Target, a YdaS family helix-turn-helix protein from Oxalobacteraceae: MLSTFIPNPIADAIDYLGGDTAVAKRAGLKTSWAVAKWRKKLPAERTIWLAKETGFIYSPHVLNPTMYPNPKDGLPRREGRNA

Starting nanobody (VHH): QVQLQESGGGLVQAGGSLRLSCAASGSISSFIMIGWYRQAPGKEREFVAGIRSDGIINYADSVKGRFTISRDNAKNTVYLQMNSLKPEDTAVYYCAVWARIDDDDDDYPGLVQKYWGQGTQVTVSS

In silico complex, binder last:
Amino acid sequence: MLSTFIPNPIADAIDYLGGDTAVAKRAGLKTSWAVAKWRKKLPAERTIWLAKETGFIYSPHVLNPTMYPNPKDGLPRREGRNA
Amino acid sequence: QVQLQESGGGLVQAGGSLRLSCAASGSISSFIMIGWYRQAPGKEREFVAGIRSDGIINYADSVKGRFTISRDNAKNTVYLQMNSLKPEDTAVYYCAVWARIDDDDDDYPGLVQKYWGQGTQVTVSS
């Protein structure tokens, strides 16, 4: 019952996108080990990028609540919703 | 809520096979990904395999070629077939799902919730 699990939505987003190698390819990086480091600490400048790559399934708020404290911070405008 | 029920864990000899099942009950009309994690004693929980709602499947490198994840939409169940088991595969295996909770009819997720099963022990003896 006592949890030993610490939530890691950055790791979840990376896994959703296919793992370290797949994310490195999307980011134009030469190696995947930079992405392995992101699992522990996502660079602030990659927050919007990573959210966008997931189609905002993982929002900027979920990925970086310090910079994006409100649930809808950093989401794109919803102008196309009326379609 | 979503409730997750794992089954199929147990004790098996190295080289053997096990099939884990994870039945999801409740409303998961907006699931994002469902899959398996594991945690061995003294180690961090690690991703094993997952199926995205669009059907894309991902595996951890350590299990590629030995484990197969599959989904039965009609039963709302995800399976993990584990072949060629090694003592290193010994762990508690957790089913997990990321699901959207209903929001104000928006196309964007309003609130994303992660649900965990209670875990099932897999022990591989040499």

The site centred on target Y16, against which binder I32, M33 and R52 packed, with I32 also reaching target I57. Binder F47 and N58 rested on target D15 and G18, while binder E44 and K114 formed salt bridges with target K40 and D12, respectively. Numbering is sequential along each chain, not by an antibody scheme. All structures and binding effects were computed rather than measured, and may be mistaken.

## Step 1

The starting design received R to K at position 52, N to T at 58, R to E at 100 and Y to W at 108. Predicted binding was greatly reduced. Binder R52 and N58 had contacted target Y16 and G18, while the other two residues had little contact. The variant could not be placed reliably, leaving the cause open.

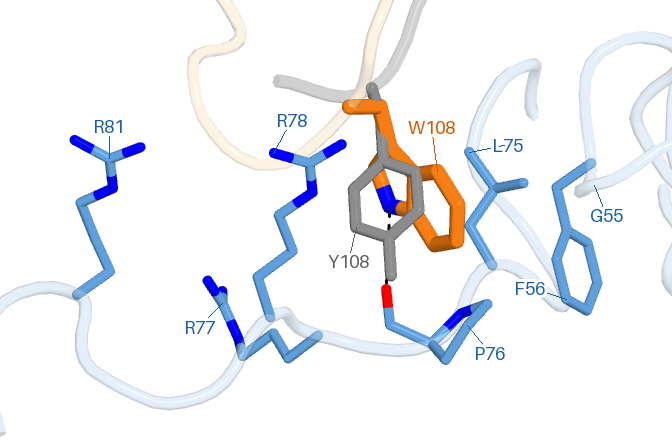
Y to W at position 108 near target F56, L75 and R78, with the old side chain gray, the new one orange and target residues blue. In every panel, a dashed line is a polar contact in that particular model; the text follows the consensus of the predictions, so the two can differ.

## Step 2

M to K at position 33, R to K at 52 and D to Y at 102 were predicted to diminish binding sharply. No dependable pose emerged. Binder M33 had packed against target Y16, so a charge there may have been costly, but its effect was not isolated.

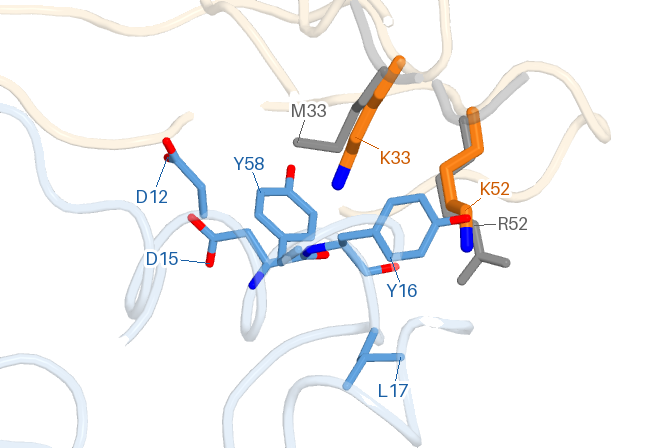
M to K at position 33 and R to K at 52, overlaid on the earlier pose near target D15 and Y16.

## Step 3

With R to Y at position 52, W to T at 98, R to F at 100 and Y to E at 108, the design badly underperformed in silico. Only binder R52 had made substantial contact, with target Y16, though W98 had grazed target D12 and Y58. The new placement was too uncertain to interpret.

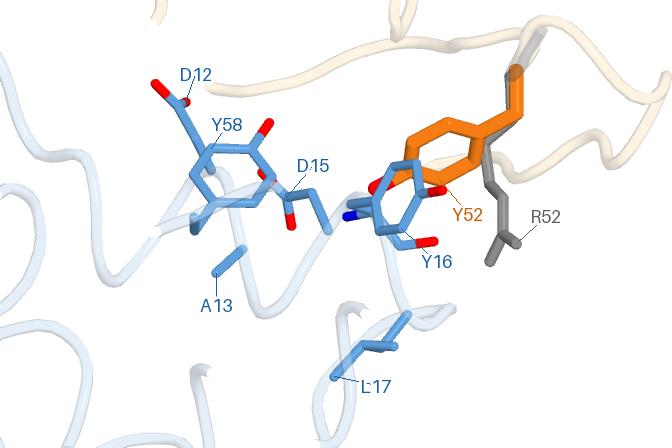
R to Y at position 52, overlaid on the earlier pose near target D15, Y16 and L17.

## Step 4

Predicted binding was much reduced by R to K at position 52, W to P at 98 and D to E at 106. The complex had no well-defined arrangement. Proline removes a backbone hydrogen-bond donor and might have distorted the base of CDR3, which had lain near target D12 and Y58.

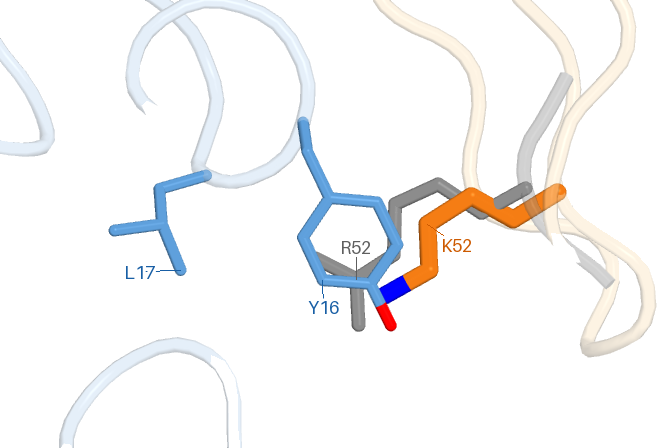
R to K at position 52, overlaid on the earlier pose beside target Y16 and L17.

## Step 5

This step combined R to G at position 52, N to I at 58, D to E at 106 and Y to W at 108, and underperformed heavily in silico. Glycine left no side chain to replace binder R52 against target Y16. That may have contributed, but there was no trustworthy pose to check.

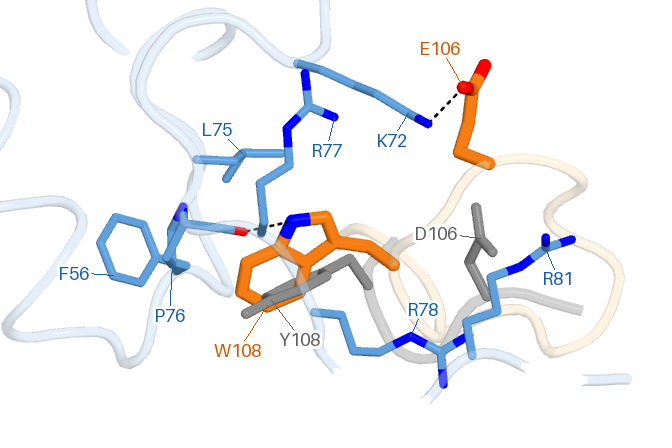
Y to W at position 108 and D to E at 106, with target F56, K72 and R78.

## Step 6

D to S at position 106, P to V at 109 and K to H at 114 reduced predicted binding. Binder K114 had formed a salt bridge with target D12, which a mostly neutral histidine would be unlikely to sustain. The other two residues had only brushed the target, and the variant's placement was uncertain.

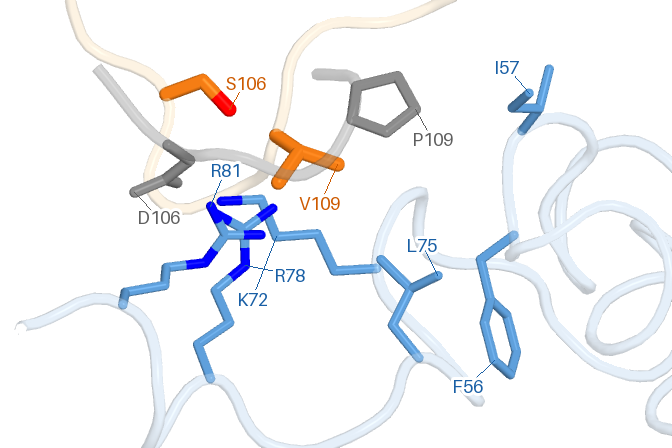
P to V at position 109 and D to S at 106, overlaid on the earlier pose near target F56, I57 and R78.

## Step 7

Mutating I to T at position 32, R to H at 52 and D to W at 106 was predicted to diminish binding greatly. Binder I32 and R52 had both leaned on target Y16, and smaller replacements may have covered that ring less well. No reliable complex was available to confirm this.

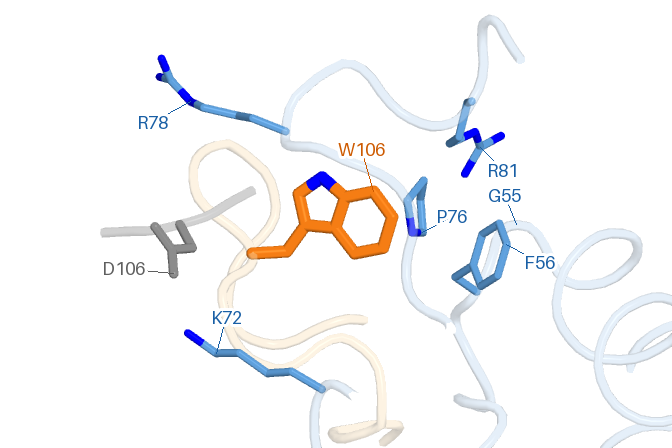
D to W at position 106, with target K72, R78 and R81.

## Step 8

The variant with I to L at position 32, R to K at 52, Y to T at 108 and P to I at 109 outperformed the starting design in silico. All four mutations were carried forward in the best design so far.

The pose shifted. Where binder P109 had only grazed target F56 and I57, I109 packed against target F56, L75, P76 and R78, a largely hydrophobic patch that plausibly suited isoleucine. Binder L32 retained contact with target I57 but not Y16, and K52 stayed on target Y16 despite lying near the like-charged target R26. Lysine at 52 was thus acceptable in this setting, suggesting that it did not alone explain steps 1, 2 and 4.

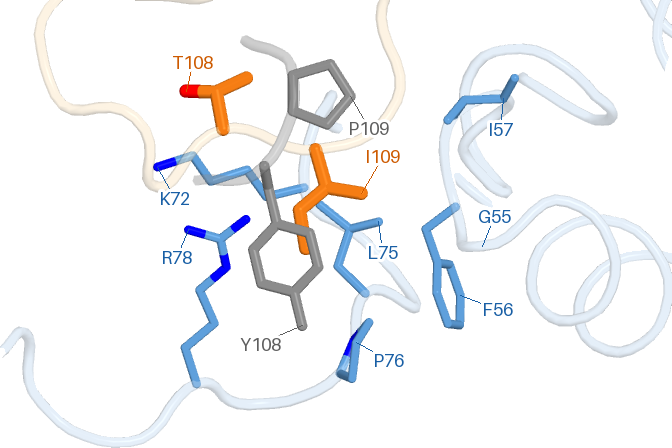
P to I at position 109 and Y to T at 108, with target F56, K72, L75, P76 and R78.

## Step 9

W to F at position 98, D to E at 105, I to V at 109 and G to S at 110 underperformed the best design so far in silico. Binder F98 packed against target Y16, I57 and Y58 but lacked tryptophan's hydrogen bond to Y58. Binder V109 lost packing with target F56 and R78. These losses may have outweighed new backbone hydrogen bonds to target K72 and P76 and a salt bridge from binder D106 to target K72.

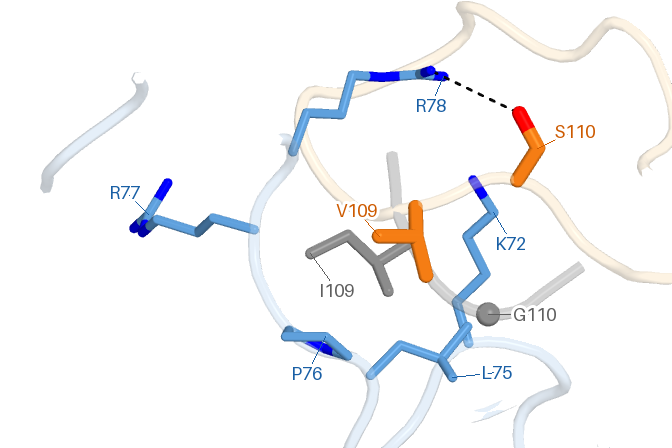
I to V at position 109 and G to S at 110 near target K72, L75 and P76, with the old binder overlaid on the new pose.

## Step 10

After K to Y at position 52, R to Y at 100, D to Q at 105 and L to K at 111, predicted binding was severely reduced. Tyrosine at 52 removed a positive charge near target R26, but its ring may have fitted poorly beside target Y16. Without a credible pose, this remained conjecture.

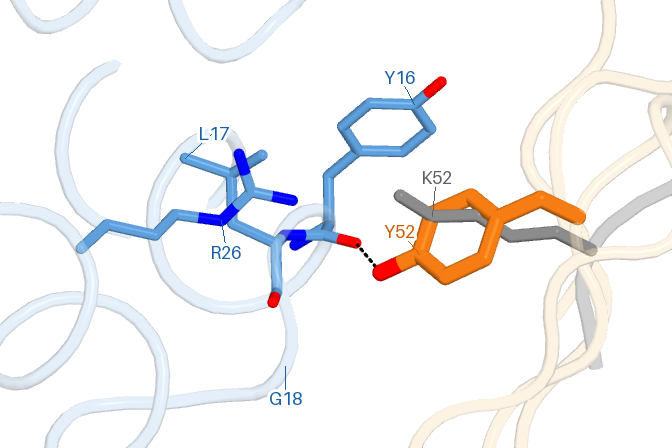
K to Y at position 52, with target Y16, G18 and R26.

## Step 11

N to D at position 58, Y to R at 59, T to K at 108 and I to V at 109 were predicted to diminish binding. Binder D58 still met target G18, but the pose moved and V109 held none of isoleucine's contacts, a plausible source of the loss. Neither new positive side chain found a lasting partner.

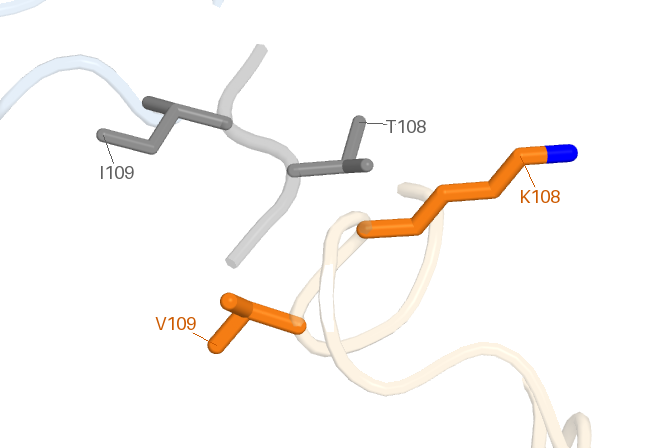
I to V at position 109 and T to K at 108, with the old binder overlaid on the new pose and no target residue close enough to draw.

## Step 12

I to V at position 34, L to K at 111 and Q to N at 113 improved predicted binding, and all three joined the best design so far.

The mutated residues made little contact: binder V34 stayed clear, K111 grazed target I57, and N113 gave up glutamine's hydrogen bond to target S3. In the shifted pose, however, binder W98 gained a hydrogen bond to the backbone of target D12 and packing against D15, while binder I109 left target P76 and R78. The benefit may have come indirectly from a better-seated tryptophan.

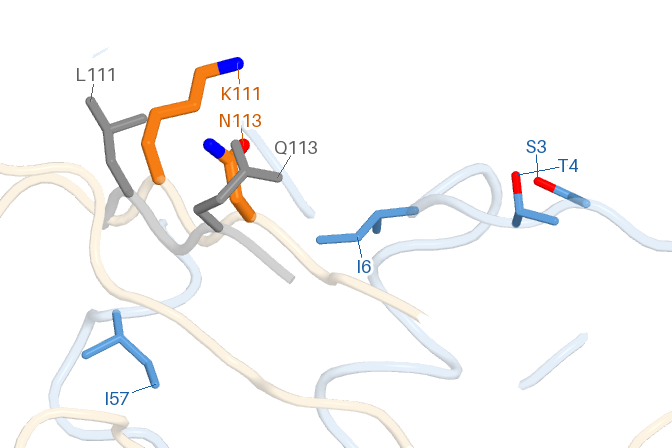
L to K at position 111 and Q to N at 113, with target S3 and I57.

## Step 13

A design carrying R to K at position 100, D to S at 106, I to N at 109 and V to Y at 112 underperformed by a wide margin in silico. Binder Y112 reached only target Y58, whereas valine had also met I57, and polar N109 largely lost hydrophobic target L75. The pose shifted, binder W98 lost both newly gained contacts, and F47 left target G18. Tyrosine may have been too bulky for valine's place.

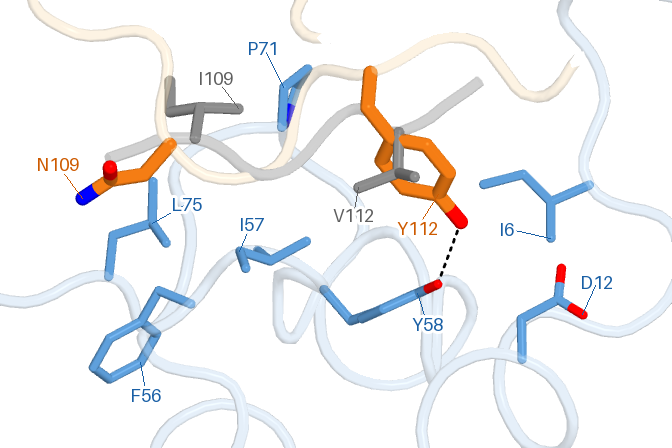
V to Y at position 112 and I to N at 109, with target F56, I57, Y58 and L75.

## Step 14

K to R at position 52, R to N at 100 and D to S at 105 were predicted to diminish binding markedly. Binder R52 made much the same contacts as lysine, N100 lost a marginal touch on target I57, and S105 gained a backbone hydrogen bond with target R78. These small changes did not explain so large a drop.

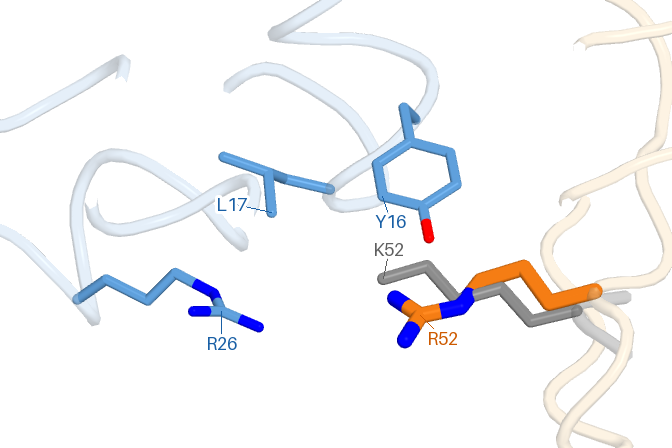
K to R at position 52, with target Y16, L17 and R26.

## Step 15

The next mutations were W to M at position 98, T to W at 108, G to S at 110 and K to I at 114. Predicted binding was greatly reduced. Binder M98 and I114 still packed against the target, but the hydrogen bonds to target D12 and Y58 and the salt bridge to D12 were gone. The pose moved, and binder S110 lacked glycine's backbone bond to target F56. New packing by binder W108 on target L75 and P76 apparently could not compensate.

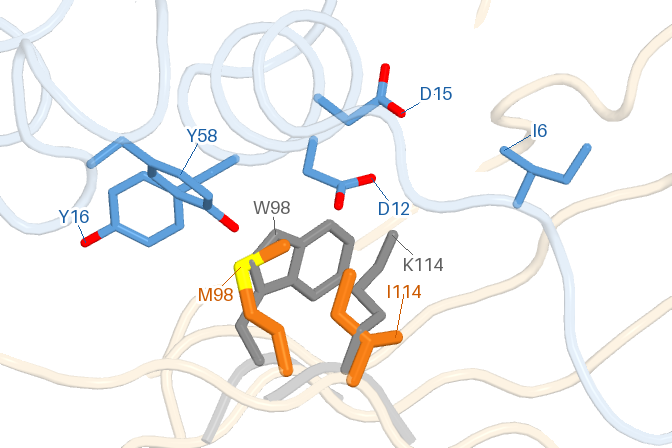
W to M at position 98 and K to I at 114, with target D12, D15, Y16 and Y58.

## Step 16

With I to S at position 56, I to T at 57 and D to S at 105, predicted binding was essentially unchanged. None of these binder positions held a stable target contact before or after, consistent with the neutral result. The mutations were not kept.

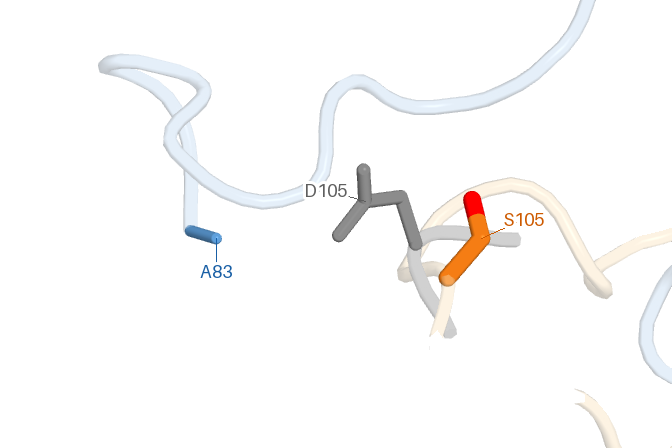
D to S at position 105, with target A83.

## Step 17

I to S at position 56, I to P at 101 and D to S at 105 were predicted to boost binding, giving a new best design so far. None made steady contact itself. Elsewhere, binder D106 gained packing on target K72 and G110 a backbone-to-backbone hydrogen bond with target S59, while I109 left target L75.

Two of the mutations had appeared in the neutral step 16, hinting that proline helped by shaping CDR3. That step also changed binder position 57, however, so the comparison did not isolate the proline.

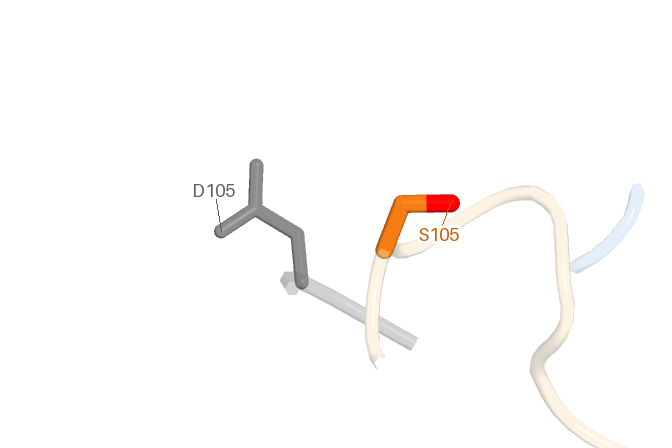
D to S at position 105, with the old binder overlaid on the new pose and no target residue within drawing distance.

## Step 18

K to G at position 111, V to L at 112 and K to I at 114 produced a design that strongly underperformed in silico. These binder residues had respectively packed on target V62, rested against target I57 and Y58, and paired with target D12. Disturbing all three together may explain why no convincing pose remained.

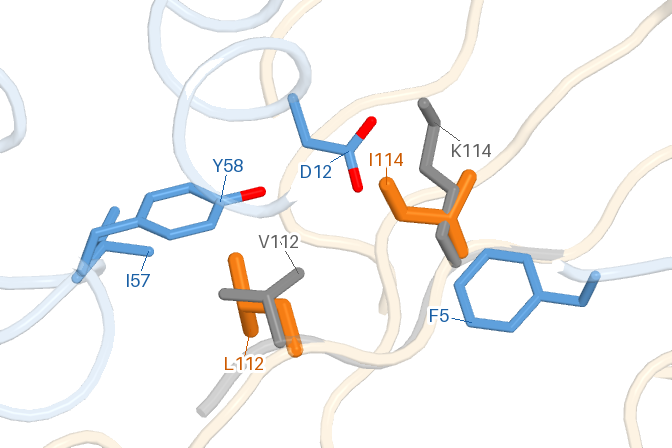
K to I at position 114 and V to L at 112, overlaid on the earlier pose near target D12, I57 and Y58.

## Step 19

M to K at position 33, N to H at 58, I to V at 109 and K to Y at 111 reduced predicted binding. Binder K33 gained hydrogen bonds to the backbone of target D15 and Y16, and Y111 gained one to target H61. Binder H58 stayed on target G18, and V109 traded target K72 for L75. Meanwhile, binder K52 lost its hydrogen bond to the target Y16 backbone and W98 its packing on target Y58, so the new bonds may have displaced more useful contacts.

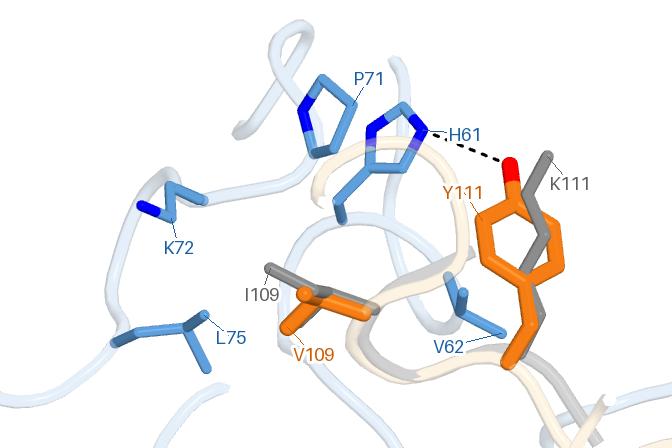
I to V at position 109 and K to Y at 111, with target H61, V62, K72 and L75.

## The resulting design

The overall best design came from step 17 and far outperformed the start in silico. It combined the mutations of steps 8, 12 and 17.

Final sequence: QVQLQESGGGLVQAGGSLRLSCAASGSISSFLMVGWYRQAPGKEREFVAGIKSDGSINYADSVKGRFTISRDNAKNTVYLQMNSLKPEDTAVYYCAVWARPDDDSDDTIGKVNKYWGQGTQVTVSS

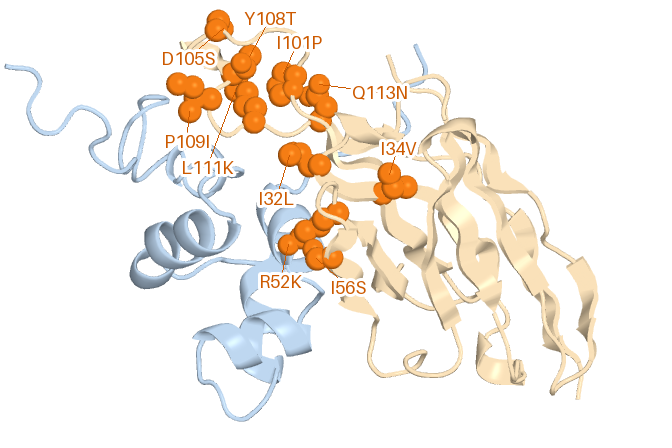
The whole final complex, with the target pale blue, the binder pale orange and side chains that differ from the start as orange spheres.

## What this target wants from a binder

The predictions favored an interface built around target D12, D15, Y16, I57 and Y58. At binder position 98 they favored tryptophan, which combined broad packing with hydrogen bonding. Position 114 suited a positive lysine opposite target D12, and 112 a compact valine against target I57 and Y58. Hydrophobic binder L32 and M33 covered target I57 and Y16, while K52 both packed on target Y16 and bonded to its backbone. Binder framework aromatics Y37 and F47 held target D15.

Further along CDR3, the favored design placed acidic D106 and hydrophobic I109 against target K72, the G110 backbone against target S59, and K111 against target V62. Proline at 101 may have supported this arrangement.

Because mutations always came in groups, the cautions are associations. Every variant that replaced binder W98, V112 or K114 underperformed in silico, as did those with valine or asparagine at 109, or glycine, histidine or tyrosine at 52. So did every replacement of binder R100, although its slight contact did not explain why. Overall, the predictions favored preserving the central packing and polar bonds over adding contacts at their expense.